Researcher: The target is a minimal CRISPR polymerase domain-containing protein from an unclassified Flavobacterium: MHNIYIRIDCDNVGDKIEFALYNDDPETAQKISDSIKINIKWLIDNMNQISKGKVLLIGSDDILFETNEEFFNIQKLENLRQEFFMKTNITLSIGVGISIIDALTNLNIAKISGKNRIILNRHSL

The starting nanobody, numbered sequentially along the chain, is: QVQLVESGGGLVQPGGSLRLSCAASGFTFSDYVMNWYRQVPGQGLEWVTSINIFGNTLYADSVKGRFTVSRDNPKSTVSLQMNSLKPEDTGVYYCMAEDVFKYGLKHWGQGTQVTVSS

Modeller: All structures and outcomes here come from computed predictions, not measurements.

Researcher: I'm deciding whether to order the nanobody's I51V variant. Does it bind better or worse than the start?

Modeller: Better, by prediction, so it becomes the current lead. In CDR2, isoleucine and the smaller valine both only graze target M86, so the contacts don't explain the gain.

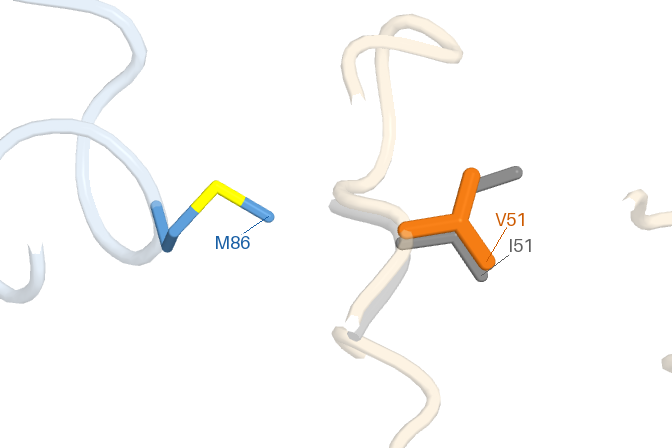
I51V beside target M86, with the old side chain gray, the new one orange and target residues blue. Dashes in these pictures mark polar contacts in a single prediction; the discussion ignores those that don't recur across predictions.

Researcher: Is N52T a help, a hindrance or neither?

Modeller: A major predicted hindrance. The binder's N52, in CDR2, rests against target M86 and hydrogen-bonds to target N89. With threonine, no reliable binding arrangement emerges. Its shorter, branched side chain may be unable to replace the amide's bond.

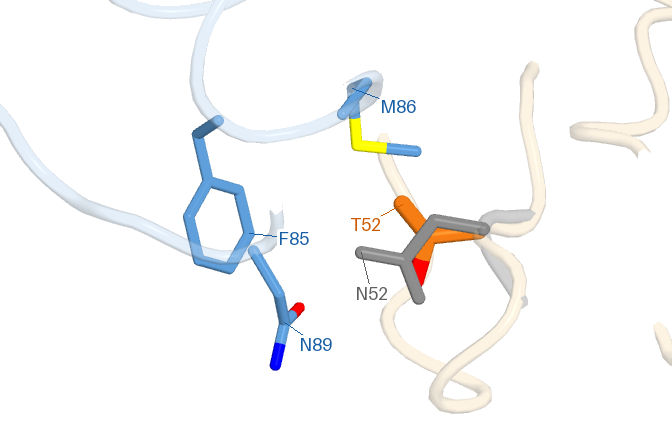
N52T laid onto the earlier pose, with target F85, M86 and N89.

Researcher: How does F54T+E98F compare with the current lead?

Modeller: It probably underperforms badly, and its placement is uncertain. The binder loses a CDR2 ring lying against target N89 and a CDR3 acid that forms a salt bridge with target K87. Either loss could be responsible.

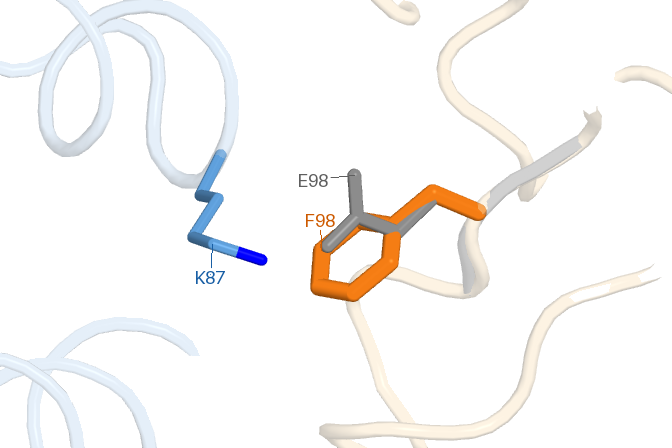
E98F laid onto the earlier pose, with target K87.

Researcher: Does L58F compromise binding?

Modeller: Yes, severely in the prediction. This CDR2 leucine nestles against target Q82 and M86, whereas the variant has no dependable fit. A broad, rigid ring may sit poorly against that helix.

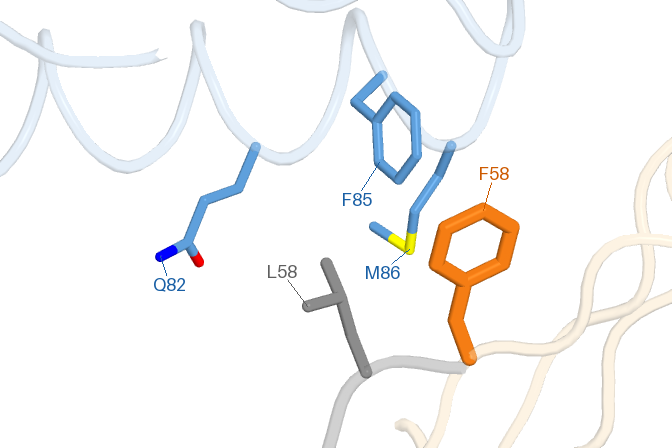
L58F with target Q82, F85 and M86.

Researcher: Is N56S worth synthesizing for tighter binding?

Modeller: Yes, the predicted gain is large, and it becomes the current lead. In CDR2, serine keeps asparagine's contact with target F85 and its hydrogen bond to target N89. Binder S50 now also packs against target M86, and binder F54 against target T88. The smaller polar group may let the loop settle closer.

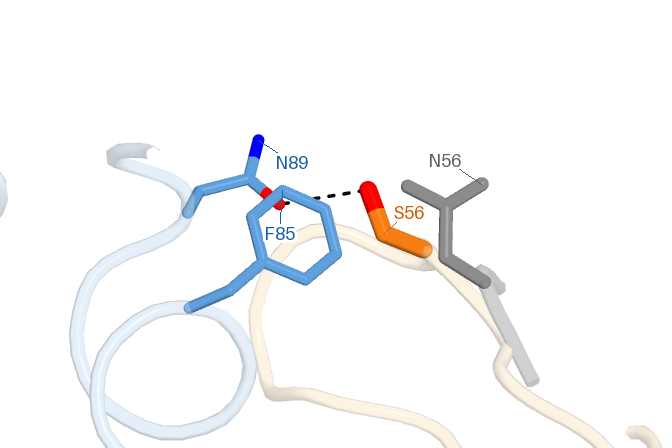
N56S with target F85 and N89.

Researcher: How does V33M+S50L stack up?

Modeller: Far behind, as modelled, with no trustworthy placement. Binder V33 in CDR1 and S50 in CDR2 both lie against target M86. Enlarging both may crowd that methionine, though their effects can't be separated.

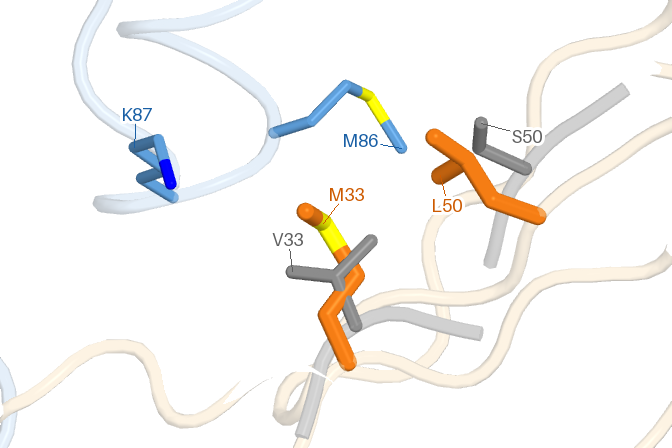
V33M+S50L with target M86 and K87.

Researcher: Would V51F+E98D bind better or worse?

Modeller: Better, according to the prediction, and both mutations carry forward. Binder F51 only brushes target M86, as valine does. The shorter D98 keeps the salt bridge to target K87, although it lies near the like charge of target E83. In CDR3, V100 gains contact with target S35, while Y103 loses its packing against target D45. That suggests a small loop adjustment, but neither mutation can take the credit alone.

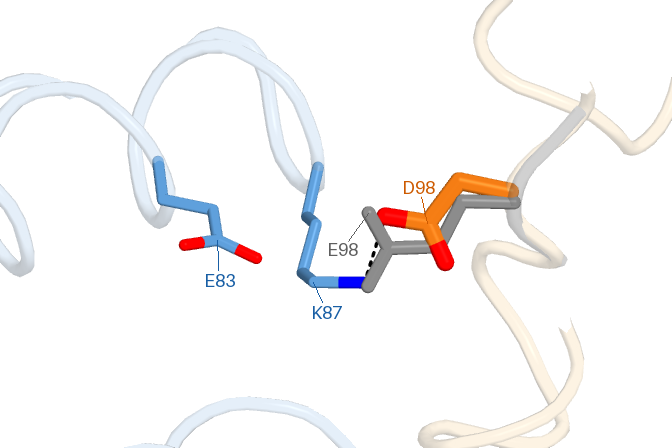
E98D with target E83 and K87.

Researcher: What's your verdict on L58R+L105N?

Modeller: A predicted help, making this the current lead. Binder R58 gives up leucine's contact with target F85, still packs against target Q82 and M86, and adds a hydrogen bond to Q82. Arginine's flexible stem and polar tip plausibly suit this partly polar patch. Position 105 in CDR3 has no lasting target contact either way, though it could contribute indirectly.

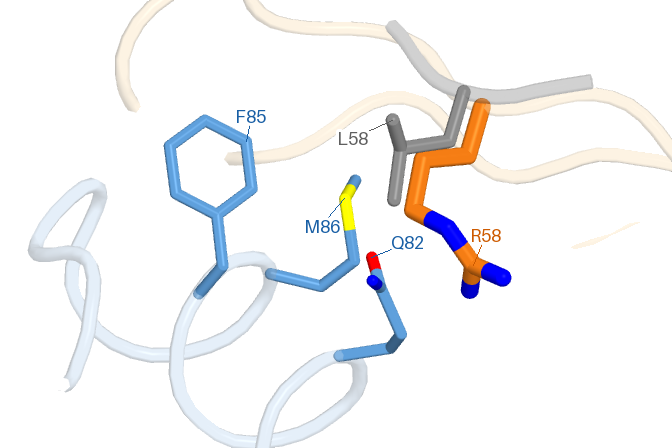
L58R with target Q82, F85 and M86.

Researcher: How do you rate N52F?

Modeller: It probably falls far short, with no convincing docked arrangement. In the current lead, binder N52 packs against target M86 and hydrogen-bonds to both its backbone and target N89. Phenylalanine's ring can make neither bond, and it needs more room.

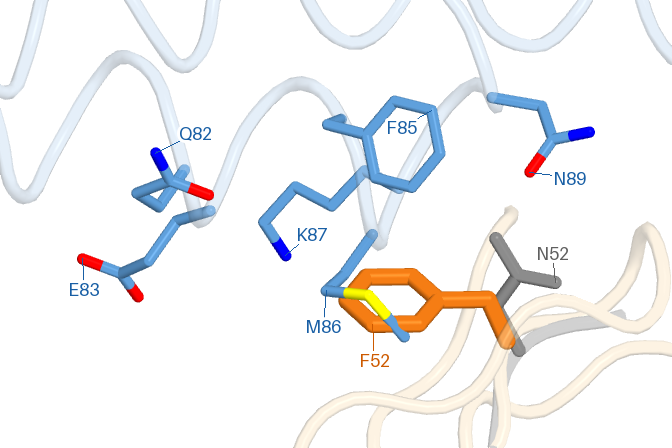
N52F laid onto the earlier pose, with target Q82, E83, F85, M86, K87 and N89.

Researcher: Does N52R+F54L weaken binding?

Modeller: Yes, it is expected to suffer greatly, and the placement becomes unreliable. Arginine can donate hydrogen bonds but is much longer than the binder's N52. Binder F54 now lies against target T28, K31, I32, T88 and N89, a spread that leucine may not cover. Either mutation could do the damage.

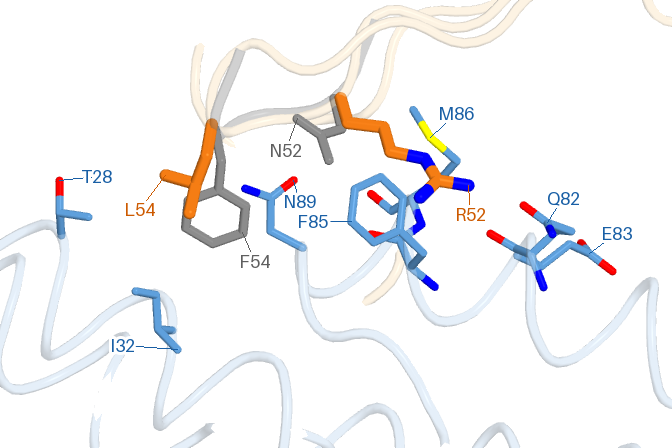
N52R+F54L laid onto the earlier pose, with target T28, I32, Q82, E83, F85, M86 and N89.

Researcher: Is V33I+F54D worth making?

Modeller: No, it probably binds far worse, and no clear fit emerges. Binder V33 lightly touches target M86 and K87, and isoleucine adds just one carbon. Aspartate replaces the extensively packed binder F54 with a small charged group near target I32. That looks costlier, but it isn't tested alone.

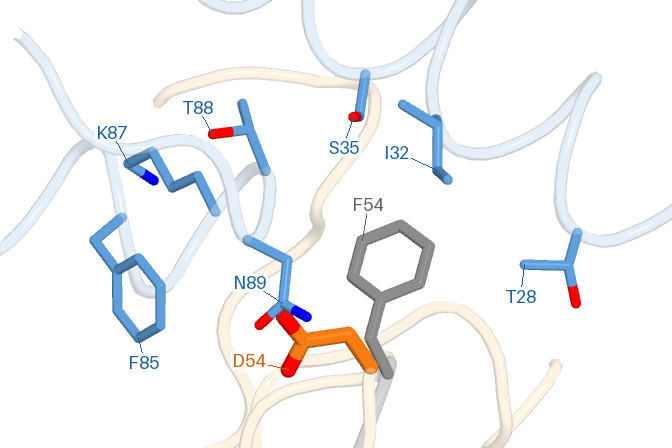
F54D laid onto the earlier pose, with target T28, I32, S35, F85, K87, T88 and N89.

Researcher: Where does V33W+R58L stand against the current lead?

Modeller: Far behind in the prediction, without a credible placement. Leucine gives up the binder's R58 hydrogen bond to target Q82, but earlier leads tolerate it. That casts suspicion on the bulky tryptophan beside target M86 and K87, without proving it responsible.

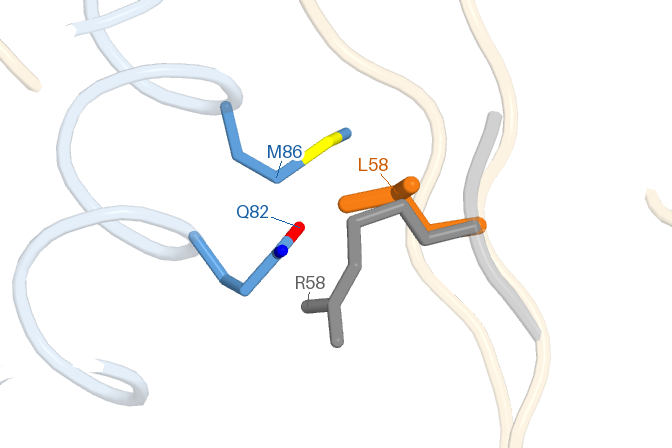
R58L laid onto the earlier pose, with target Q82 and M86.

Researcher: If I order F51W+I53M, should I expect better or worse binding?

Modeller: Much worse, as computed. In CDR2, F51 skims target M86 and I53 skims target K31. Neither replacement holds a target contact, and the nanobody shifts position. Such light contacts hardly explain the loss, so these residues may matter by shaping the loop.

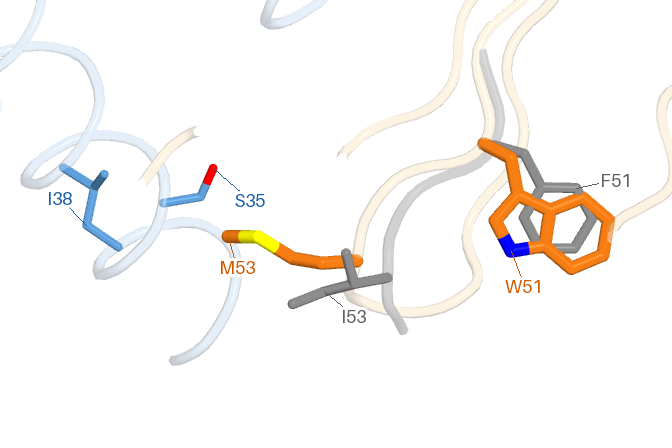
F51W+I53M with the old binder laid onto the new pose, showing target S35 and I38.

Researcher: Does D31N+S50F help or hinder?

Modeller: Neither, really; the prediction is about level, so the current lead stays. In CDR1, the binder's D31 salt bridge to target K31 becomes a hydrogen bond. Binder F50 packs against target F85 and M86, where serine only grazes M86. Binder R58 trades its bond and packing with target Q82 for contact with F85, binder N52 loses packing against M86, and binder D98 gains packing against target K87. The gains and losses appear to cancel.

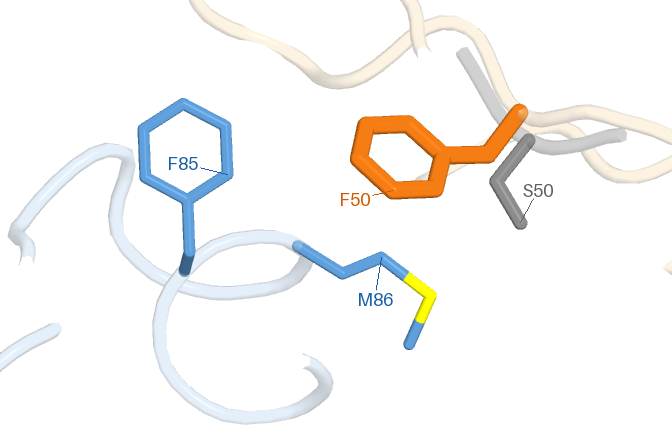
S50F with target F85 and M86.

Researcher: How does D98E+F101G compare?

Modeller: It probably underperforms by a wide margin, with its placement in doubt. Glycine removes a CDR3 ring that lies against target K31, D34 and S35, and may loosen the loop. Glutamate lengthens the acid paired with target K87. This step can't apportion the loss.

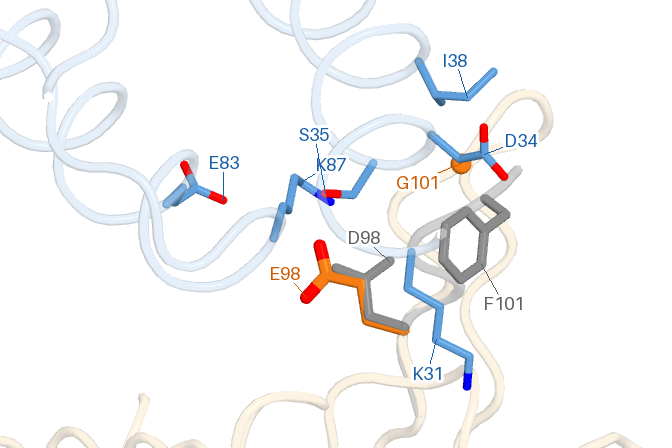
D98E+F101G laid onto the earlier pose, with target K31, D34, S35, I38, E83 and K87.

Researcher: Does binding stay intact with S30V+S56P?

Modeller: No, the predicted drop is steep, and no dependable fit remains. Binder S30 in CDR1 only just reaches target K31, while S56 touches target F85 and hydrogen-bonds to target N89. Proline lacks the hydroxyl and constrains the backbone, making it the likelier cause, though valine may contribute.

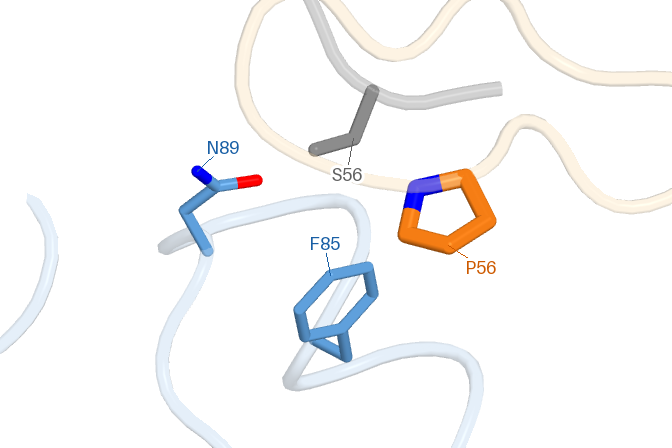
S56P laid onto the earlier pose, with target F85 and N89.

Researcher: Is D98E alone worth synthesizing?

Modeller: No, it probably binds much worse. Binder D98 forms a salt bridge with target K87, and the variant can't be placed reliably despite keeping the charge. Glutamate makes that bridge in earlier leads, so the preferred length seems to depend on the other mutations now present. Lengthening this acid could also account for the D98E+F101G result, leaving the importance of F101 unsettled.

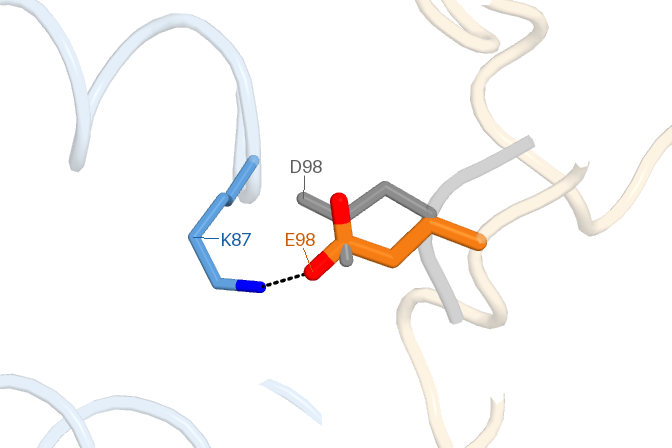
D98E with target K87.

Researcher: Which design is best overall?

Modeller: The current lead, carrying I51F+N56S+L58R+E98D+L105N. It is predicted to bind far better than the start, with a confidently modelled interface: QVQLVESGGGLVQPGGSLRLSCAASGFTFSDYVMNWYRQVPGQGLEWVTSFNIFGSTRYADSVKGRFTVSRDNPKSTVSLQMNSLKPEDTGVYYCMADDVFKYGNKHWGQGTQVTVSS

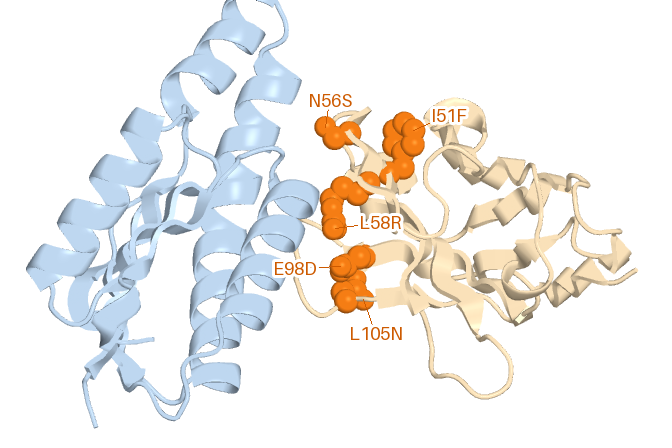
The final complex, with the target pale blue, the binder pale orange and the side chains that differ from the start as orange spheres.

Researcher: What does this target want from a binder?

Modeller: The predictions favor a close CDR2 fit against the target's helix from Q82 to T88 and the adjoining loop residue N89. On the binder, that means asparagine at 52 bonding to the target's M86 backbone and N89, and a small serine at 56 also bonding to N89. Phenylalanine at 54 covers the patch around target I32 and T88, and arginine at 58 reaches target Q82, though both are supported only by combined mutations.

The favored design also pairs binder acids with target lysines: D31 with K31, and D98 with K87, where the shorter acid matters in this background. Along the target's other contacted helix, binder V100 touches S35 and bonds through its backbone to N39, F101 covers K31, D34 and S35, and Y103 lies against I38, K41 and W42 while bonding to D45. None of those three is tested alone.

The predictions argue against replacing binder N52, putting phenylalanine at 58, or lengthening D98 in this design. More tentatively, since the evidence comes from paired mutations, they disfavor enlarging V33, losing the ring at 54, placing proline at 56, or combining tryptophan at 51 with methionine at 53.